# An antibody Fv against a Bacteroidales acyltransferase

A tryptophan in a loop of the target, an acyltransferase from Bacteroidales, offered its broad indole ring to the antibody Fv in this study. The rest of the site mixed further loops with strands bearing hydrophobic and polar side chains. All structures and binding outcomes were estimated by computation, and none was measured.

Target sequence: MVIQKQSLKTAVEGIFIGKDVWIGAQCSILKGAKINNGAVIGAQSLVNKEIPSYAVAFGTPAEVKSYRK

Starting Fv: VH: EVQLLESGGGLVQPGGSLRLSCAASGFTFSSYNMAWVRQAPGKGLEWVSLLNSDGSRAYYADSVKGRFTISRDNSKNTLFLQMNRLRVEDTAVYFCVRIRGSDIGYFYLWGRGTLVTVSS VL: DIQMTQSPSTLSASVGDRVTMTCRASQTVFDLLAWYQQKPGKAPKLLIYQASKSGSGIPSRFSGSGSGTEFTLTISSLQPDDVATYYCQQIFSTYTFGLGTKVEIK

Co-folded model of the target and the binder:
Amino acid sequence: MVIQKQSLKTAVEGIFIGKDVWIGAQCSILKGAKINNGAVIGAQSLVNKEIPSYAVAFGTPAEVKSYRK
Amino acid sequence: EVQLLESGGGLVQPGGSLRLSCAASGFTFSSYNMAWVRQAPGKGLEWVSLLNSDGSRAYYADSVKGRFTISRDNSKNTLFLQMNRLRVEDTAVYFCVRIRGSDIGYFYLWGRGTLVTVSS
Amino acid sequence: DIQMTQSPSTLSASVGDRVTMTCRASQTVFDLLAWYQQKPGKAPKLLIYQASKSGSGIPSRFSGSGSGTEFTLTISSLQPDDVATYYCQQIFSTYTFGLGTKVEIK
């Protein structure tokens, strides 16, 4: 499921999810997360920070492991 | 040295319950995510459940959700699997597995397994 | 749900042969794929993670390649110790294993 959210720079940190984002099952996406365009989040990951564009990330917390080919 | 030893398997009738234990030794148990993986006789591998290092986040395969409960006691270096409402299709060898936190899903260290047979 | 199809189901080869086996995912799993070796009567052992990275202590004759939906495990020179069943596993969405490729010596 892909969710488009506005990134709020000025007020309250929300959740931002860009375009073409792939999120595996049973992930936790916490307040303050920024998942940029094309990023991939593996199953059962916890995202609490910015994930760069086209990064493949997973873990608790999610860390970048590679980039999409 | 580094070991995972499963116990608690056996023969049980459909609808019954069993509790599996996995004794860990040779490493700092409380630092690792743990999982259960099963293998039906002559068949392939199936992930069952995963529990993070402090026991606060549990995950289950759809086939066992609502029937199985994973837990741990870090003071006793032990992982558990409570299996309720057992079915014939739950018959398998159950492996205890150690994972590193950031490598969720990559199953590094496996125990020898314990056999659960669900049969009339 | 992501289905993992391994082929062939059984592979017979001679000592020294280059052996390849494949794993196909029903949808992209990117590079979130592992290979395991299971010898008869033993627990599985991690060979390859992240499609192509070697697990700890794994002989260099084992290599993995591929991304997306198509993956290959290669044994560059088959040894008697390599008689086993090999499983692929995706970790993109839950954890699904293939049914395995059994490797035998002729």
């Amino acid at each position: 499921m892909v969710i488009q959210k506005q990134s709020l720079k000025t007020a309250v940190e929300g959740i931002f999810i860009g375009k073409d984002v792939w999120i595996g099952a049973q992930c936790s996406i916490l307040k303050g997360a920024k998942i940029n365009n094309g990023a991939v989040i593996g199953a059962q990951s916890l995202v609490n920070k910015e994930i760069p564009s086209y990064a493949v990330a997973f873990g608790t917390p999610a860390e970048v492991k590679s980039y999409r080919k | 040295e580094v070991q995972l030893l499963e116990s608690g398997g056996g023969l049980v009738q459909p609808g019954g319950s069993l509790r599996l234990s996995c004794a860990a030794s040779g490493f700092t148990f409380s630092s690792y995510n743990m999982a259960w993986v099963r293998q039906a006789p002559g068949k392939g591998l199936e992930w069952v459940s995963l529990l993070n290092s402090d026991g606060s986040r549990a995950y289950y395969a759809d086939s066992v959700k609502g029937r199985f409960t994973i837990s741990r006691d870090n003071s006793k270096n032990t992982l558990f699997l409570q299996m309720n409402r057992l079915r014939v299709e739950d018959t398998a060898v159950y492996f205890c597995v150690r994972i590193r936190g950031s490598d969720i899903g990559y199953f590094y260290l496996w125990g020898r397994g314990t056999l659960v047979t669900v049969s009339s | 749900d992501i289905q993992m199809t391994q082929s062939p189901s059984t592979l017979s080869a001679s000592v020294g042969d280059r052996v390849t086996m494949t794993c196909r995912a029903s949808q992209t799993v990117f590079d979130l794929l592992a290979w395991y070796q299971q010898k008869p009567g033993k627990a599985p052992k991690l060979l390859i993670y992240q499609a192509s990275k070697s697990g700890s202590g794994i002989p260099s004759r084992f290599s993995g390649s591929g991304s997306g939906t198509e993956f290959t495990l290669t044994i560059s020179s088959l040894q008697p110790d390599d008689v086993a069943t090999y499983y692929c596993q995706q970790i993109f969405s839950t954890y699904t294993f293939g049914l395995g490729t059994k490797v035998e010596i002729k």

Residues are numbered sequentially along each chain, without an antibody numbering scheme. Binder residues carry the prefix VH or VL, and all others belong to the target.

In the starting model, VL F30 and VL F92 lay against W22 and V40. The strand residue F58 was surrounded by VL L32, VL I91 and VH Y106, while the loop residue Q44 met both chains. Each variant was built on the current lead, the best design up to that point, and compared with it.

## VH S102->F and VL F92->Y

VH S102, in CDR-H3, only grazed F58, G59 and K65. VL F92, in CDR-L3, rested against W22, I23, G24 and V40 and formed a main-chain hydrogen bond with A43. The variant carrying both mutations was predicted to bind far less strongly than the starting design, and was dropped.

No reliable bound structure emerged. The added hydroxyl may have been hard to bury in a nonpolar patch, or the new VH ring may have crowded the target. The two effects could not be separated.

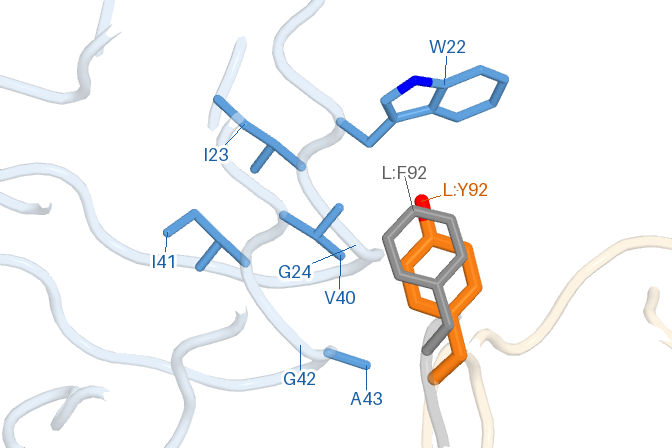
VL F92->Y is shown near W22, I23, G24 and V40, with the old side chain gray, the new one orange and target residues blue. The close-ups each come from a single predicted structure, whose polar contacts are dashed; some don't hold up in repeat predictions, and the text doesn't count them.

## VH D103->V and VL T28->F

VH D103 formed a salt bridge with K65, and VL T28, in CDR-L1, leaned on W22. The binder bearing valine and phenylalanine at these positions was expected to stick far worse than the current lead, and was discarded.

Its position on the target could not be modelled with confidence. Valine cannot pair with a lysine's charge, and phenylalanine may have been too bulky beside W22, but either mutation could have been responsible.

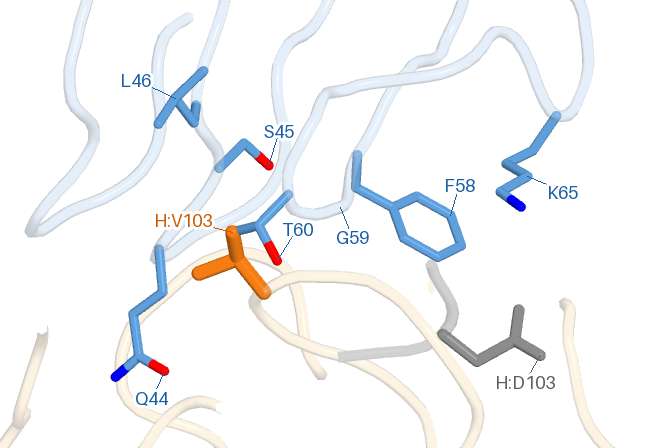
VH D103->V is shown near F58, G59, T60 and K65, with the variant laid onto the earlier design's pose.

## VH I104->T

VH I104, in CDR-H3, lay against Q44, G59 and T60. Relative to the current lead, threonine here made a roughly equivalent binder in the prediction, so the starting design stayed in place.

The threonine merely brushed F58. It kept isoleucine's β-branched shape in a smaller, more polar form, but found no steady hydrogen-bond partner. The contacts did not explain why the lost packing cost so little.

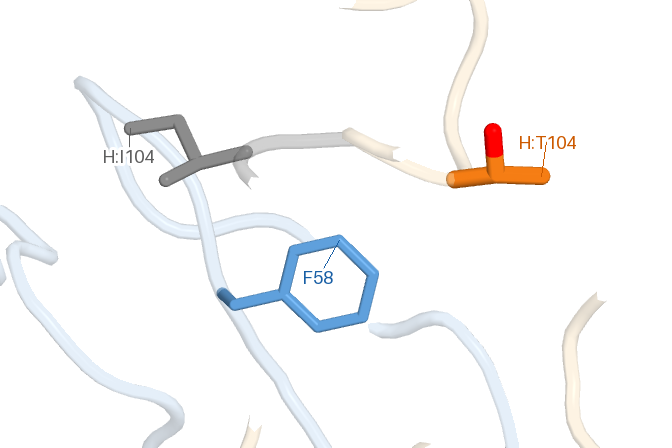
VH I104->T is shown with F58, with the old binder laid onto the new pose.

## VL Y95->T

VL Y95, in CDR-L3, both packed against Q44 and hydrogen-bonded to it. Engineered into the starting design, the mutation to threonine tightened predicted binding, and this variant became the current lead.

VL T95 had no lasting contact with the target, and the main-chain hydrogen bond between VL I91 and A43 also disappeared. The gain therefore did not come from any evident new contact. One possibility was that removing a large ring let the loop bearing Q44 settle more comfortably between the two chains.

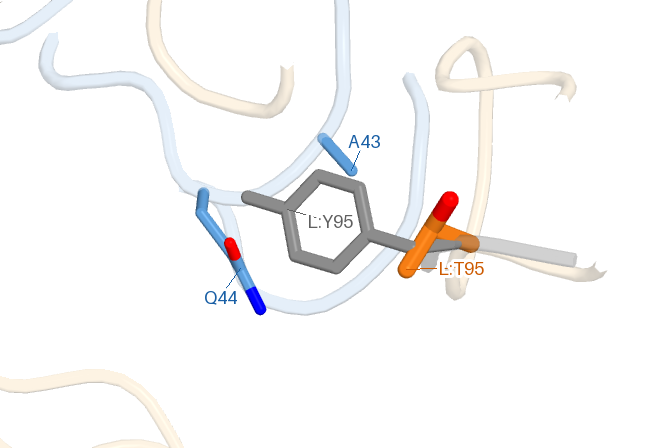
VL Y95->T is shown beside A43 and Q44.

## VH G101->R and VL I91->S

VH G101 made only glancing contact with G59 and T60, while VL I91 sat against F58. With both mutations, the variant was computed to bind about as strongly as the current lead, and was not retained.

VH R101 hydrogen-bonded to the backbone of T60, partly through its own main chain. VL S91 gave up the packing on F58 but made a main-chain hydrogen bond with A43. VL Q50 also exchanged its hydrogen bond to the K65 backbone for contact with F58. These gains and losses may simply have cancelled.

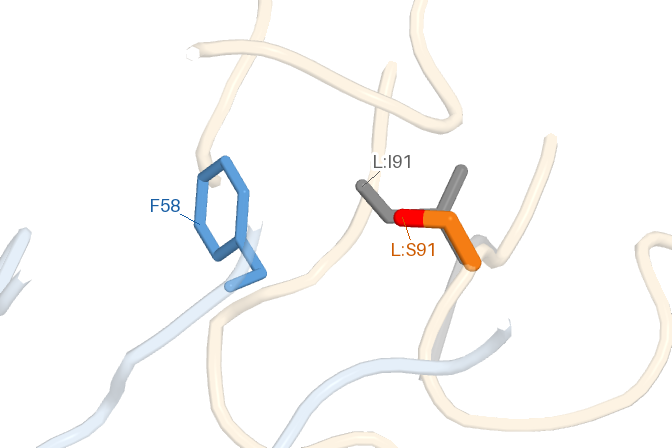
VL I91->S is shown beside F58.

## VH Y106->T and VL F92->A

The ring of VH Y106 lay on F58, and that of VL F92 covered the patch from W22 to V40. The binder bearing both smaller residues was predicted to stick far worse than the current lead, which was kept.

No dependable complex was obtained. Removing rings from both hydrophobic patches probably sacrificed much of the buried surface, although the share due to each mutation was unknown.

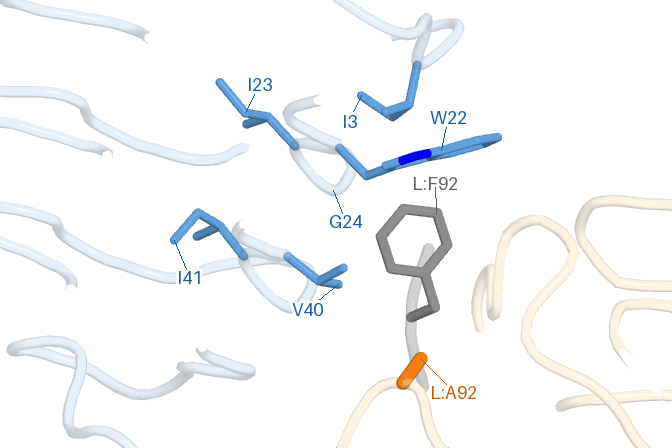
VL F92->A is shown near W22, I23, G24 and V40.

## VH Y59->H

VH Y59, in CDR-H2, rested on Q26 and Q44. Histidine in its place gave an approximately equivalent binder by computation, and the tyrosine was kept.

VH H59 contacted the same glutamines, suggesting that either flat, polar ring could lie against their amides. Elsewhere, VH N33 gained a hydrogen bond to T60, VL Q50 packed against K65, and VL I91 recovered its main-chain bond to A43. These additions brought no clear predicted benefit.

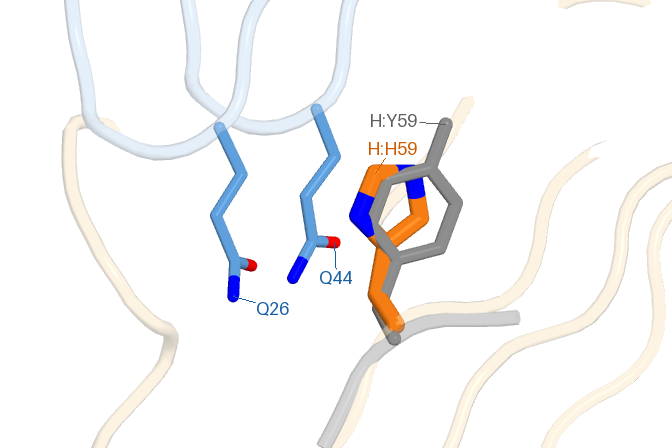
VH Y59->H is shown with Q26 and Q44.

## VL F92->V

This mutation altered VL F92 alone, replacing the ring that touched W22, I23, G24 and V40. Introduced into the current lead, it greatly loosened predicted binding and was rejected.

The model again found no convincing way to seat the binder, and this time a single position accounted for the loss. Valine is hydrophobic, but probably too short to span the patch. Together with the tyrosine and alanine variants, whose evidence was confounded by second mutations, this suggested a close fit for an unsubstituted phenyl ring.

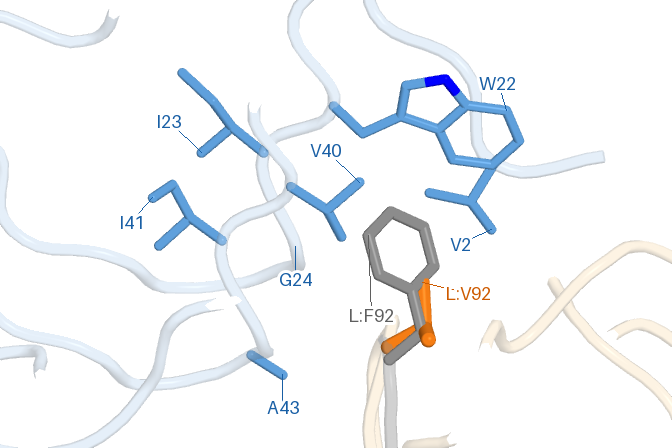
VL F92->V is shown near W22, I23, G24, V40 and A43.

## VH I104->T alongside VL T95

In the current lead, which now carried VL T95, VH I104 packed against Q44 and G59. The variant with threonine here was predicted to bind more strongly, and it became the new lead.

VH T104 kept both contacts and added a hydrogen bond to the backbone of A43, while VH N33 gained one to T60. The same mutation had been about neutral with VL Y95 present. Since VL Y95 and VH I104 had both touched Q44, removing the tyrosine plausibly allowed an arrangement in which the threonine hydroxyl could reach the target backbone.

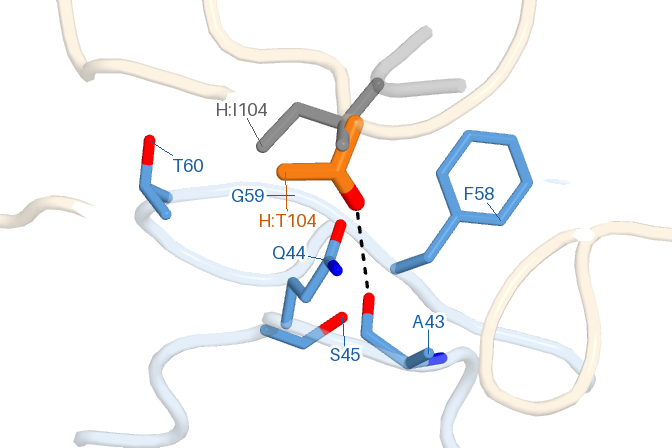
VH I104->T is shown among A43, Q44, F58, G59 and T60.

## VH F107->Y and VL S93->D

VH F107 had no persistent contact with the target, and VL S93 in the current lead only skimmed V2, G24, A25 and A43. The binder bearing both mutations was expected to stick better than the current lead, and both were carried forward.

VL D93 lay against K5, formed a salt bridge with it and hydrogen-bonded to the backbone of A25. VH Y107 still made no steady contact, while VH L50 came to rest on Q44. The new charge pair was the likelier explanation, but neither mutation was tested alone, and an indirect effect of the tyrosine remained possible.

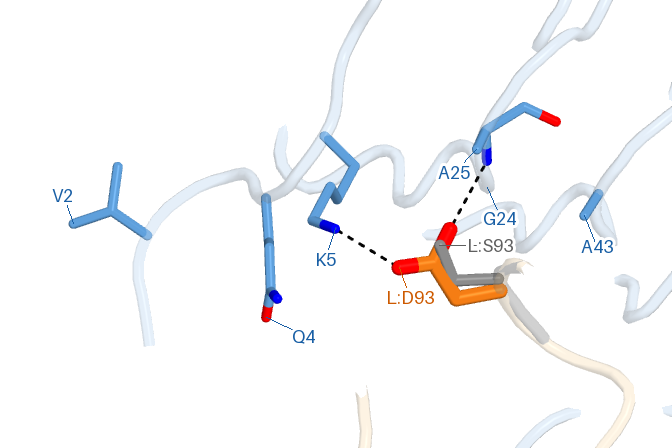
VL S93->D is shown near V2, K5, G24 and A25.

## VH T104->L

VH T104 hydrogen-bonded to the A43 backbone and packed against Q44 and G59. Relative to the current lead, leucine made a much poorer binder in the prediction, so threonine stayed.

VH L104 retained the packing but could not make the side-chain hydrogen bond. Also lost were the main-chain bond from VH S102 to T60, the contact of VH D103 with F58, and the salt bridge from VL D93 to K5. Isoleucine had been tolerated in earlier leads, so the missing hydroxyl was probably only part of the cause. Leucine branches farther from the backbone and may have displaced CDR-H3.

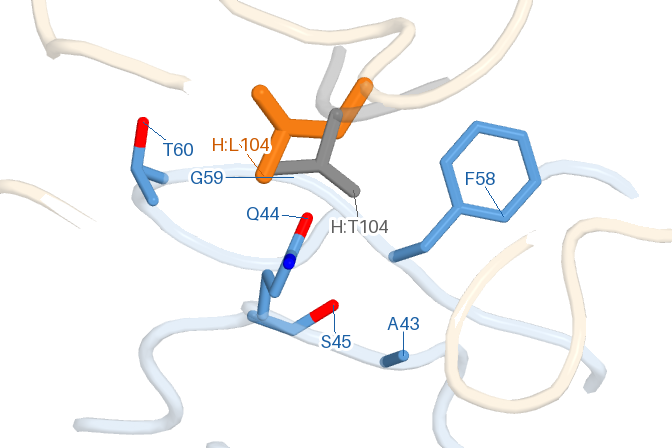
VH T104->L is shown among A43, Q44, F58, G59 and T60.

## VH D103->S

In the current lead, VH D103 lay against F58 and paired with K65. The mutation to serine loosened predicted binding and was not kept.

VH S103 still touched F58, but the salt bridge with K65 was gone, as was the separate one between VL D93 and K5. A small polar side chain apparently could not substitute for the negative charge. This agreed with the earlier valine variant, although that one had carried a second mutation.

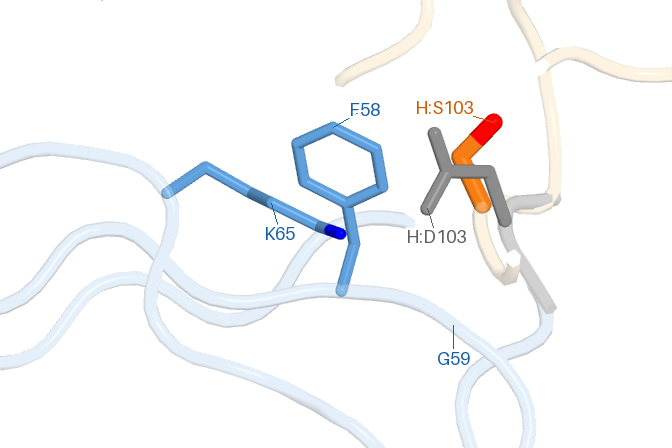
VH D103->S is shown with F58, G59 and K65.

## VH T104->R

Arginine replaced the compact VH T104, which sat against Q44 and G59 with a hydrogen bond to A43. This variant was computed to bind far less strongly than the current lead, and was set aside.

VH R104 made only a faint contact with F58. The bond from VH S102 to T60 and the salt bridge from VL D93 to K5 both disappeared. The long side chain probably could not fit where the β-branched residues had, and its positive charge may have been unfavorable near K65.

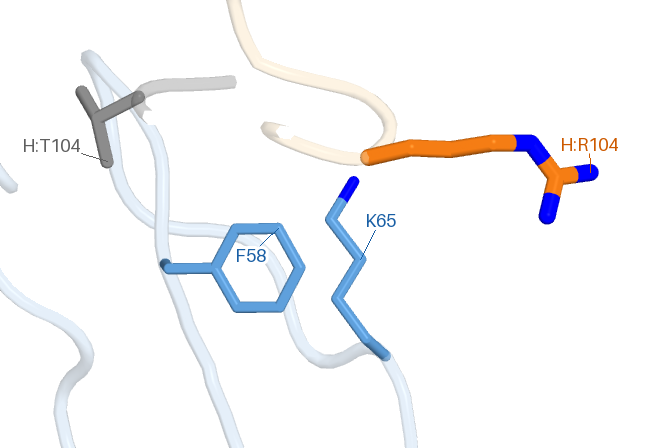
VH T104->R is shown with F58 and K65, with the old binder laid onto the new pose.

## VH A58->K

VH A58, in CDR-H2, had no regular contact with the target. The binder bearing lysine here was predicted to stick about as well as the current lead, and the alanine was retained.

The lysine found no partner either. Although its neighbors VH R57 and VH Y59 reached the target, this side chain probably pointed away, where added length and charge mattered little.

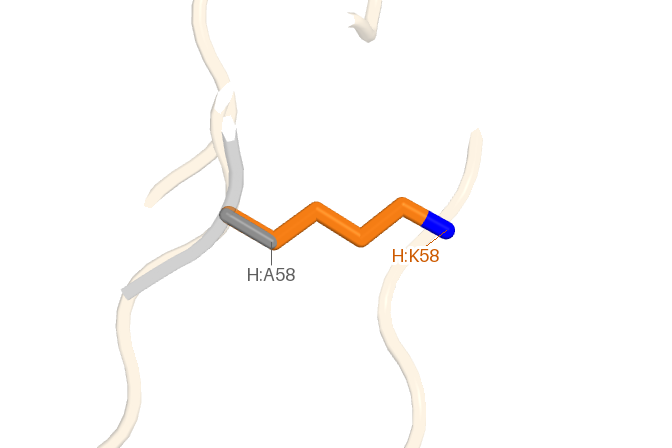
VH A58->K is shown with no target residue close enough to be drawn.

## VL Q50->F

VL Q50, in CDR-L2, was by now only lightly in touch with K65 and S66. Relative to the current lead, phenylalanine made a far poorer binder by computation, and was not adopted.

VL F50 packed against F58 and K65, but the salt bridge between VL D93 and K5 was lost. The contacts did not fully explain so large a decline. A rigid ring added to the already occupied surroundings of F58 may have shifted the Fv on the target.

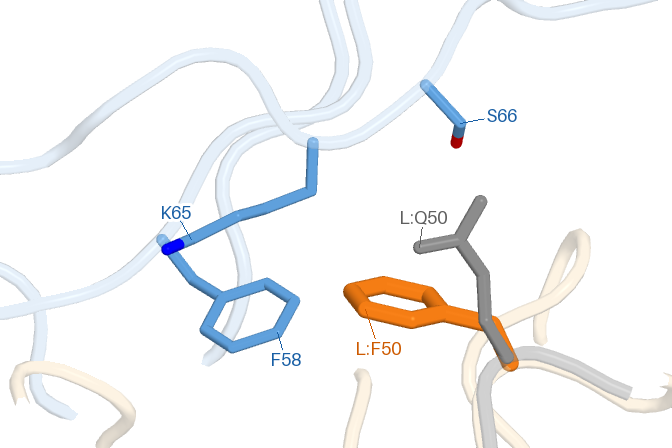
VL Q50->F is shown near F58, K65 and S66.

## The final design

The best design overall carried VH I104->T, VH F107->Y, VL S93->D and VL Y95->T. It was predicted to bind far better than the starting Fv, and its interface was modelled with confidence.

Final Fv: VH: EVQLLESGGGLVQPGGSLRLSCAASGFTFSSYNMAWVRQAPGKGLEWVSLLNSDGSRAYYADSVKGRFTISRDNSKNTLFLQMNRLRVEDTAVYFCVRIRGSDTGYYYLWGRGTLVTVSS VL: DIQMTQSPSTLSASVGDRVTMTCRASQTVFDLLAWYQQKPGKAPKLLIYQASKSGSGIPSRFSGSGSGTEFTLTISSLQPDDVATYYCQQIFDTTTFGLGTKVEIK

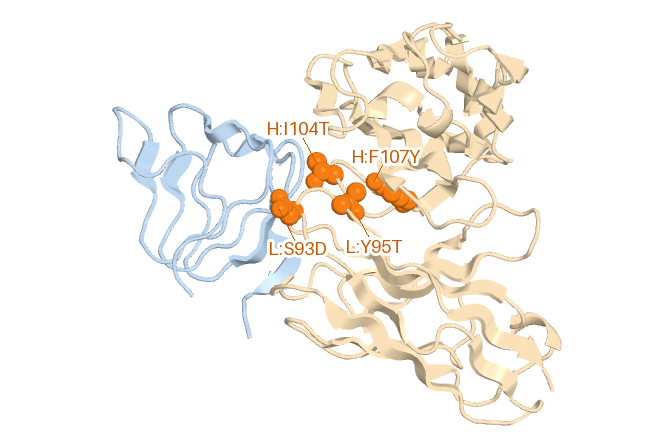
The whole final complex is shown with the target pale blue, the binder pale orange and the side chains that differ from the start as orange spheres.

## What the target wanted from a binder

The predictions favored aromatic cover on two hydrophobic patches. The clearest requirement was phenylalanine at VL 92, lying over W22, I23, G24 and V40, with VL F30 alongside. The patch at F58 was covered by VH Y106, VL L32 and VL I91, although their individual contributions were not isolated.

Around A43 and Q44, the predictions favored small side chains. Threonine at VL 95 was preferred to tyrosine, and in that setting threonine at VH 104 could hydrogen-bond to the target backbone. Either tyrosine or histidine served at VH 59, against Q26 and Q44.

The target's lysines were best met by acidic residues: aspartate at VH 103 for K65 and, less certainly, aspartate at VL 93 for K5. The predictions argued against shrinking VL F92, removing the charge of VH D103, placing leucine or arginine at VH 104, or putting phenylalanine at VL 50.